A phenylalanine held in a loop, with a histidine on one side and a glutamate on the other, is the most distinctive feature of this site. It belongs to an anti-sigma factor antagonist from a bacterial candidate phylum, and the chain shown may be only one domain of the protein. Proteins of this family bind anti-sigma factors and so help release sigma factors for transcription.

Target sequence: MSTQLSIAFGESPDPAVKVVTLTGEMDEISLETLKNQMDPVLNDSAIKAVIFDLQNLSFINSKGIGYLVAVHTHLAKDHRKLLLARAQEAVMDVISLVGLTSIIPHFESPEKAFQGAL

The binder was a nanobody, numbered here sequentially along the chain.

Starting binder sequence: QVQLQESGGGLVQAGGSLRLSCTASGRTYTIQSMGWFRQAPGKDREFVAAIIRSSGSTDNAGSVKGRFTISRDNAKNTVYLQMNSLKPEDTAVYYCAATHYNELREESSAKYWGQGTQVTVSS

Predicted structure:
Amino acid sequence: MSTQLSIAFGESPDPAVKVVTLTGEMDEISLETLKNQMDPVLNDSAIKAVIFDLQNLSFINSKGIGYLVAVHTHLAKDHRKLLLARAQEAVMDVISLVGLTSIIPHFESPEKAFQGAL
Amino acid sequence: QVQLQESGGGLVQAGGSLRLSCTASGRTYTIQSMGWFRQAPGKDREFVAAIIRSSGSTDNAGSVKGRFTISRDNAKNTVYLQMNSLKPEDTAVYYCAATHYNELREESSAKYWGQGTQVTVSS
Repeated sequence: MSTQLSIAFGESPDPAVKVVTLTGEMDEISLETLKNQMDPVLNDSAIKAVIFDLQNLSFINSKGIGYLVAVHTHLAKDHRKLLLARAQEAVMDVISLVGLTSIIPHFESPEKAFQGAL
Repeated sequence: QVQLQESGGGLVQAGGSLRLSCTASGRTYTIQSMGWFRQAPGKDREFVAAIIRSSGSTDNAGSVKGRFTISRDNAKNTVYLQMNSLKPEDTAVYYCAATHYNELREESSAKYWGQGTQVTVSS
């Protein structure tokens, strides 16, 4: 199966909160592109929070989950936040089963995640 | 699937106290927030209180703030609503609700509902 992942940066009411829309599949093959695009955002101290909008993410495996944990850990060092929004049922089941949602909060919409970032 | 079972309702005099319990069973790992809504006769169902299971953070409706306290026991998959200083206007069917989101204030965000437990506060 193709391991394509598209990354788009969305609008946010606060420039310190970056909304990132992930479309496709998140695994060891597709993560290289994601890491490259996210590195400038994660290393920008003006960015206080990152919201991954998972509406269009159809698949995630252990490598993808590991990346989410790594982003969370990196941001948390400076009291910055990673938040998730609107995962599809299959992705939501996986991230819930492994306990990710107990450390990275998950919201019904990017708008609600934005409120959680404040 | 998740099933929610409430208990602890009943008849109490104004000024009294009740403690409601709600236990979740089934695929409980999917639940991040649990809480309580209530519906008085002829009224819409309204938010009462919610708790985030992982952090223990709580949210209370203004009308019950200072009188009702929500708490959790994650090992038992149970949330509690301690209701103190009860008033006749607190009379309602109280419903437990749960969601996989890290917020539960709107009825539409609830994914699972209990059957409800009656609380009646007499003057």

The phenylalanine is F107, between H106 and E108. Beside this loop lie the target's I104 and P105, and a helix presents E89, M92, D93 and S96. The site therefore offers both greasy and acidic surface, along with exposed backbone. In the starting binder, CDR3 covered the loop: Y101 lay against H106, F107 and E108, while N102 touched P105 and F107 and paired backbone to backbone with H106. From CDR1, R27 formed a salt bridge with D93, and Q32 hydrogen-bonded to T101. All the structures and binding effects described here come from models, and none has been tested by experiment. Each design is compared with the reference, meaning the best-ranked binder up to that point.

The first design carried T30I written as T30->I/H100->F/K111->R. In the starting binder, T30 in CDR1 made only slight contact with the target's D93 and S96, H100 in CDR3 rested on M92, and K111, also in CDR3, had no lasting contact. Predicted affinity increased, and this design became the reference. I30 now packed on D93, F100 reached E89, M92 and H106 and made a backbone hydrogen bond to H106, and R111 formed a salt bridge with E89. The binder's R27 and Y112 also engaged E89, although E103 lost its contact with F107. The added nonpolar surface and the new charge pairing probably both helped, but the three changes cannot be separated here.

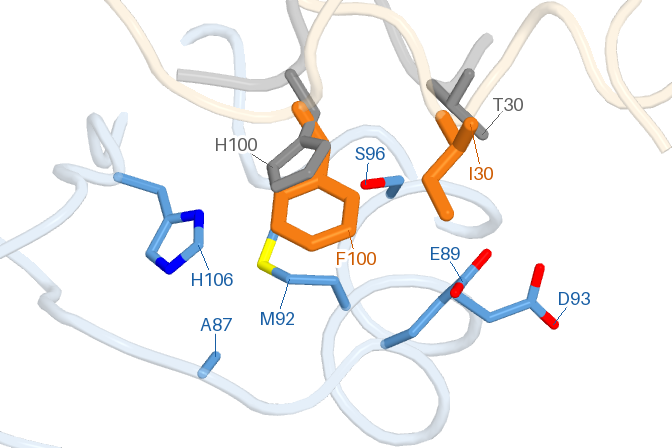
T30->I and H100->F, with the old side chains in gray, the new ones in orange and the target's A87, E89, M92, D93, S96 and H106 in blue. In every panel, a dashed line is a polar contact in that particular model; a bond that most other predictions lack is treated as absent in the text.

The next design made one change, F100->K. F100 had been lying against the target's E89, M92 and H106, with its backbone bonded to H106. The calculation strongly disfavored the lysine, so the reference stayed as it was. K100 kept only the contact with M92, and elsewhere R27 lost its salt bridge with E89 and I30 its packing on D93. A likely reason is that a charged, flexible chain is a poor substitute for an aromatic ring against M92, and the nearby acid E89 did not make up for it.

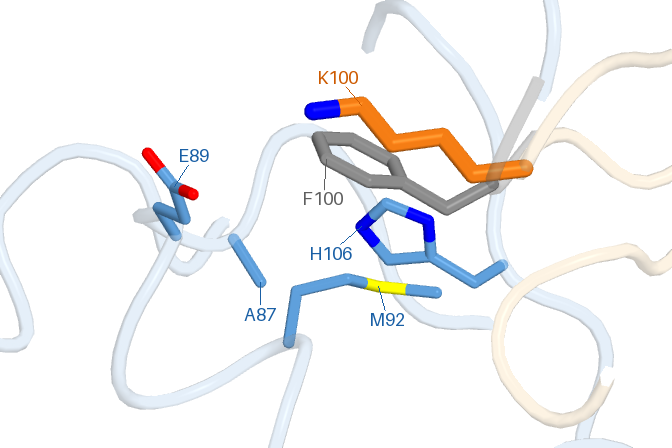
F100->K, with the target's A87, E89, M92 and H106.

Two CDR1 positions changed together in Y29->M/M34->W. Y29 had hydrogen-bonded to the target's D93 and packed on D93, S96 and L97, whereas M34 had no steady contact with the target. This design came out ahead in the prediction and became the new reference. M29 touched S96 and made a backbone hydrogen bond to T101. The neighboring Q32 now bonded through its side chain to the backbone of T101 and I104 and packed on P105, while R27 lost its bridge to E89. The extra hydrogen bonds plausibly outweighed the lost tyrosine contacts. W34 still did not touch the target, so its share of the gain is unknown.

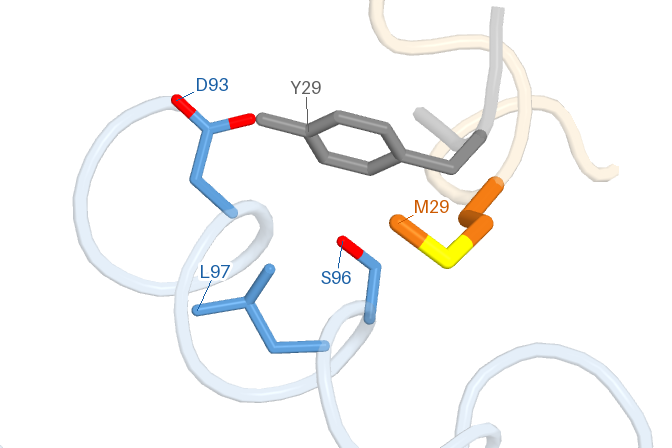
Y29->M, with the target's D93, S96 and L97.

In CDR2, the change was S54->I. The serine had packed only on the target's S102. Predicted affinity was higher with isoleucine, which was carried forward into the reference. I54 spread over S102, I103, I104 and P105, and the adjacent R53 settled on S102 as well. Because this was a single change, the gain can be assigned to it. The probable reason is simple: a larger nonpolar side chain suits a stretch of the target that contains two isoleucines and a proline.

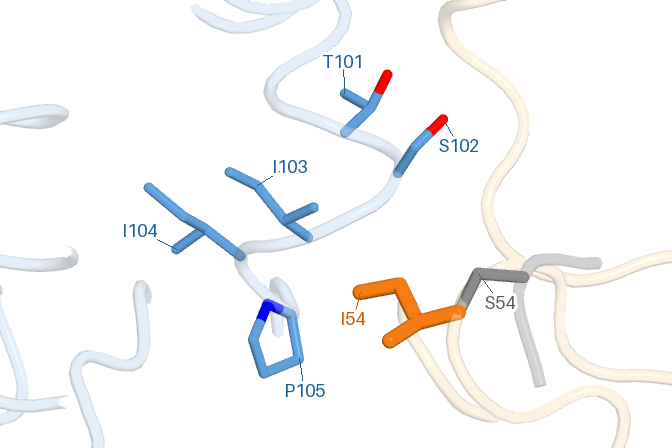
S54->I, with the target's T101, S102, I103, I104 and P105.

The following design combined M29->Y/I30->S/F100->S. In the reference, M29 held T101 through its backbone, I30 packed on M92 and D93, and F100 covered E89, M92 and H106 while bonding to H106 through its backbone. This design ranked far lower, and the reference was kept. Y29 returned to S96 and L97, S30 made little contact beyond a brush with S96, and S100 retained only the backbone bond to H106. Q32 also lost its bonds to the backbone of T101 and I104. The loss of nonpolar surface at 30 and 100 likely contributed, though the three effects are mixed together.

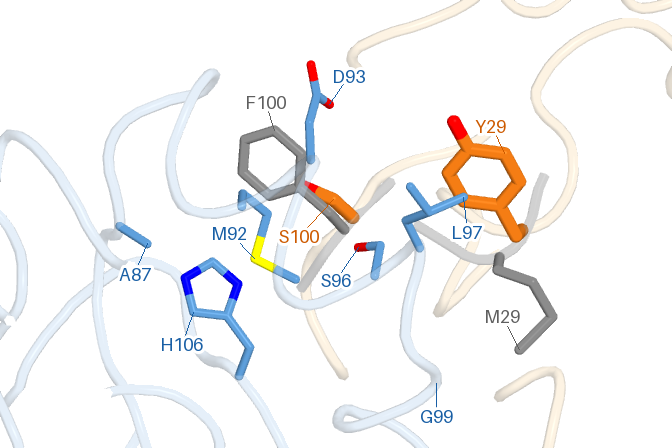
M29->Y and F100->S, with the target's A87, M92, D93, S96, L97, G99 and H106.

Q32->V altered the CDR1 residue whose side chain hydrogen-bonded to the target's backbone at T101, I104 and H106 and also packed on P105. Predicted affinity decreased sharply, leaving the reference unchanged. V32 merely packed on T101. The disturbance spread to M29, which lost its bond to T101, and to CDR2, where R53 and I54 gave up some of their contacts. Valine has no polar group in its side chain to replace glutamine's hydrogen bonds, which probably accounts for much of the drop.

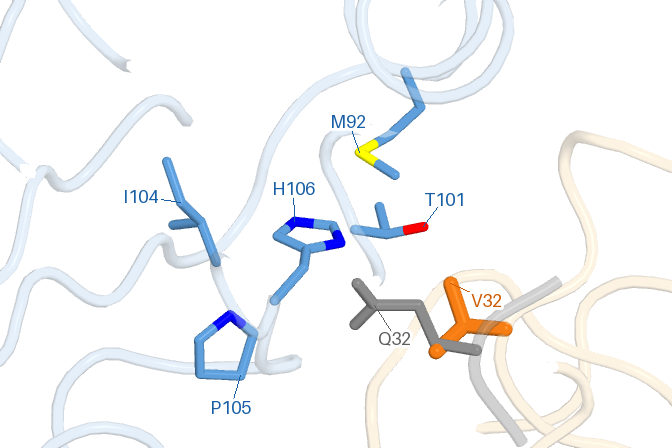
Q32->V, with the target's M92, T101, I104, P105 and H106.

At the neighboring tip of CDR1, I30->F replaced a residue packed on the target's M92 and D93. The calculation disfavored this design by a wide margin, and the reference stood. F30 moved to S96 and L97, and the whole binder shifted in its modelled placement. M29 lost its backbone bond to T101, and Q32 lost its bonds to the backbone of T101 and I104. The ring is nonpolar, like isoleucine, so its greater bulk is the likelier problem.

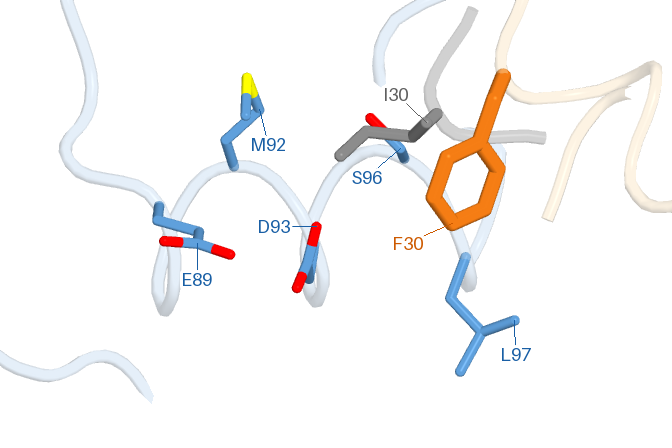
I30->F, with the target's E89, M92, D93, S96 and L97.

Y101->Q was a change in the middle of CDR3, at the tyrosine lying over the target's H106, F107 and E108. The design fell far behind in the prediction, so the reference remained. The model gave no placement reliable enough to describe new contacts for Q101. Glutamine has no aromatic ring to set against F107 and H106, and that loss is a reasonable explanation.

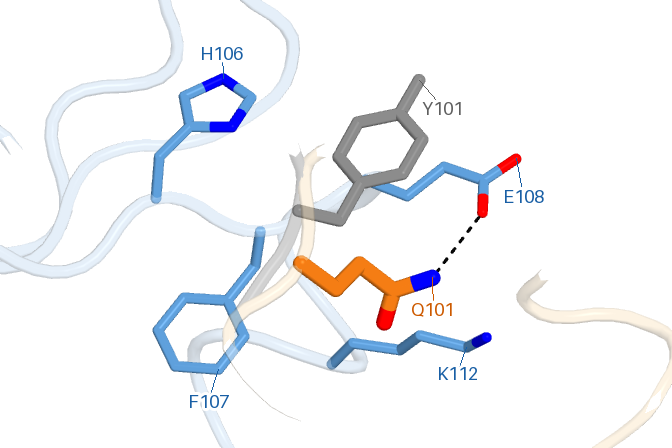
Y101->Q, with the target's H106, F107, E108 and K112.

Another design joined R27->K/N102->F/S109->T. R27 formed the salt bridge with the target's D93, N102 touched P105 and F107 and paired with the backbone of H106, and S109 hydrogen-bonded to E108. Predicted affinity was much lower, and the reference did not change. Even so, K27 kept the bridge to D93, F102 kept all the contacts of N102, and T109 kept its bond to E108 and packed on it too. The visible losses were in CDR2, where R53 let go of S102 and I54 of I103 and I104. These contacts do not fully explain so large a fall, nor do they show which change caused it.

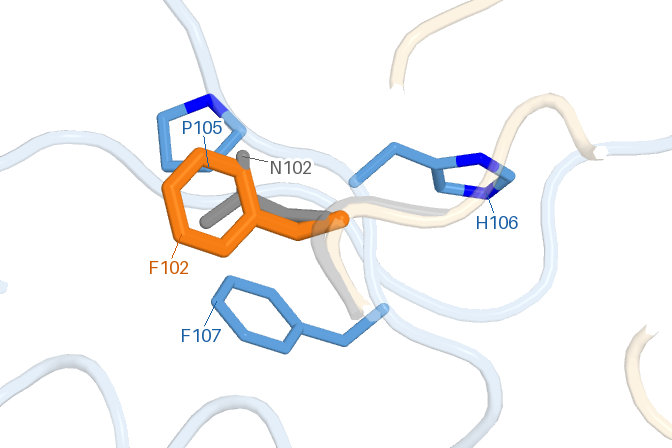
N102->F, with the target's P105, H106 and F107.

M29->H returned to the CDR1 position whose backbone bonded to the target's T101. This design ranked lower, by a clear but smaller margin, and the reference was retained. H29 hydrogen-bonded to D93 and packed on S96 and L97, much as the original tyrosine had. In exchange, Q32 lost its bonds to the backbone of T101 and I104 and its contact with P105. The new polar contact with D93 apparently did not repay the bonds lost around Q32.

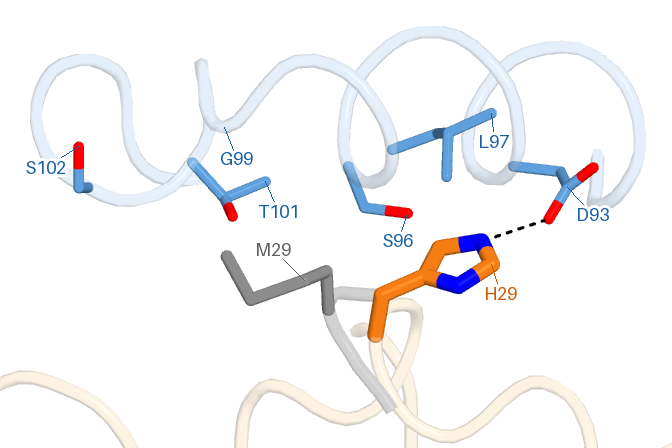
M29->H, with the target's D93, S96, L97, G99, T101 and S102.

Three adjacent CDR3 residues changed in F100->W/Y101->M/N102->S. Together they had covered the target from E89 and M92 to H106, F107 and E108, including the backbone bonds to H106. The design came out far behind in the prediction, and the reference held. No trustworthy placement emerged, so there are no new contacts to interpret. Replacing Y101 removed an aromatic ring from the F107 loop, which may have hurt, but the individual effects cannot be untangled.

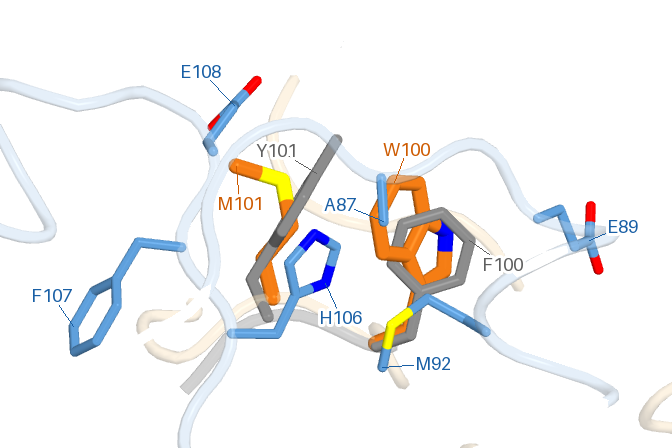
F100->W and Y101->M, laid onto the earlier design's pose, with the target's A87, E89, M92, H106, F107 and E108.

N102->H changed only the residue that touched the target's P105 and F107 and paired with the backbone of H106. Predicted affinity was lower, though not drastically, and the reference was unchanged. H102 kept every one of those contacts, and the only listed loss was R53's packing on S102, in CDR2. The contacts offer no clear reason for the result.

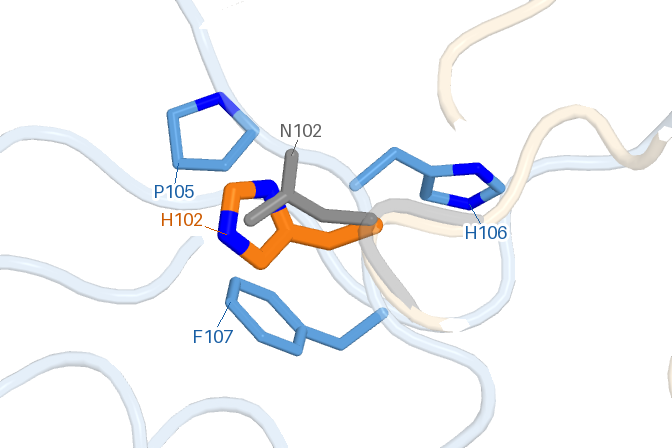
N102->H, with the target's P105, H106 and F107.

Changes in all three loops came together in Q32->Y/I54->S/S109->W. Q32 bonded to the backbone of the target's T101, I104 and H106, I54 covered S102 through P105, and S109 hydrogen-bonded to E108. The calculation disfavored the combination heavily, so the reference stayed in place. The binder could not be positioned with confidence. Giving up the nonpolar surface of I54 probably cost something, but the shares of the three changes remain unknown.

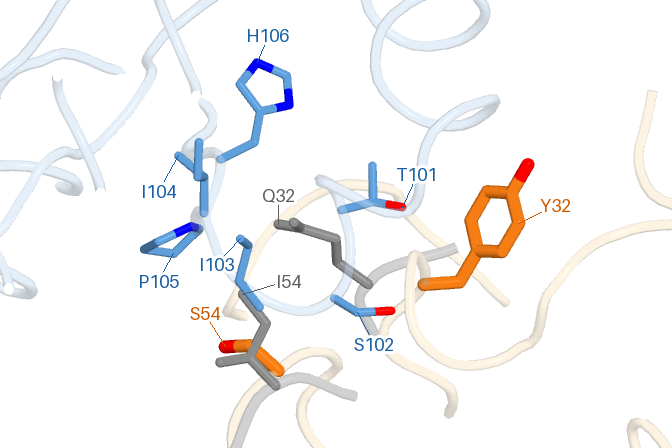
Q32->Y and I54->S, laid onto the earlier design's pose, with the target's T101, S102, I103, I104, P105 and H106.

In I30->N/Y101->K, the CDR1 isoleucine had packed on the target's M92 and D93, and the CDR3 tyrosine on H106, F107 and E108. This design ranked far lower, and the reference was kept. Again the modelled placement was too uncertain to read contacts from. Both changes replaced largely nonpolar surface with polar or charged groups, a plausible cause that cannot be divided between them.

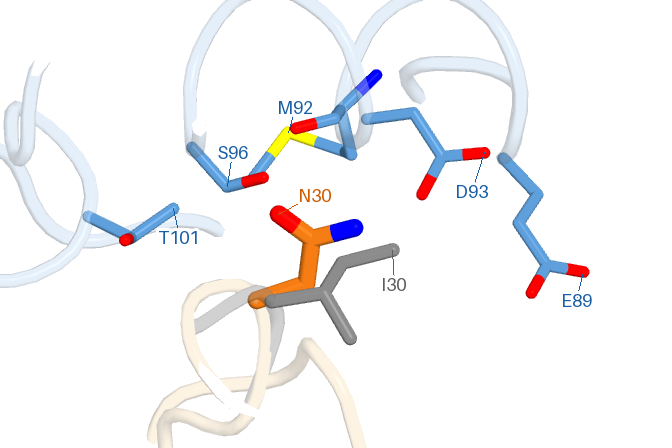
I30->N, laid onto the earlier design's pose, with the target's E89, M92, D93, S96 and T101.

I54->S/F100->N altered CDR2 and CDR3 at once. I54 lay across the target's S102, I103, I104 and P105, while F100 covered E89, M92 and H106 and bonded to H106 through its backbone. Predicted affinity dropped steeply, and the reference was not replaced. No dependable pose was available to show what S54 or N100 did. Both new side chains are smaller and more polar, so lost nonpolar contact is the likely theme.

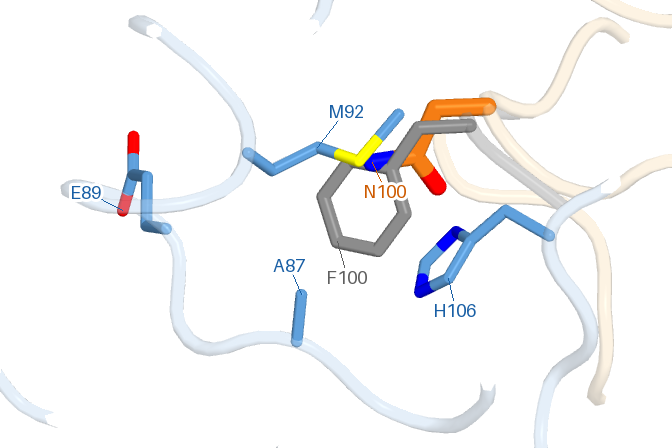
F100->N, with the target's A87, E89, M92 and H106.

The best-ranked binder was therefore the one reached with S54->I. It differed from the start by Y29->M, T30->I, M34->W, S54->I, H100->F and K111->R, and its predicted affinity was far higher.

Final binder sequence: QVQLQESGGGLVQAGGSLRLSCTASGRTMIIQSWGWFRQAPGKDREFVAAIIRISGSTDNAGSVKGRFTISRDNAKNTVYLQMNSLKPEDTAVYYCAATFYNELREESSARYWGQGTQVTVSS

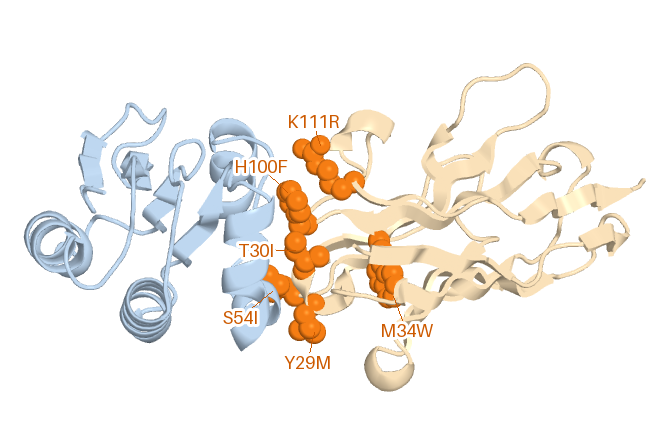
The whole final complex, with the target in pale blue, the binder in pale orange and the side chains that differ from the start as orange spheres.

What the predictions favor for this target is a nonpolar and aromatic surface, backed by a few well-placed polar groups. Position 101 carried the F107 loop and favored tyrosine; glutamine alone was strongly disfavored, and lysine and methionine failed in combinations. Position 100 favored phenylalanine against M92 and H106. Lysine there was clearly poor, while serine, asparagine and tryptophan did badly only alongside other changes. Position 54 favored isoleucine over I103, I104 and P105.

In CDR1, position 32 needed a side chain able to hydrogen-bond to the target's backbone, as glutamine did and valine could not. Position 30 favored isoleucine over the bulkier phenylalanine, with serine and asparagine less certain because they were never isolated. At position 29, methionine ranked above histidine, and it accompanied the useful placement of Q32. N102 was best left alone, although the contacts do not show why. An arginine at 27 matched the acidic D93; lysine kept that bridge, so its own effect remains open, as do those of W34, R111 and the changes at S109. The main things to avoid are charge in place of the ring at 100, loss of the ring at 101, and any change in CDR1 that pulls Q32 off the target's backbone.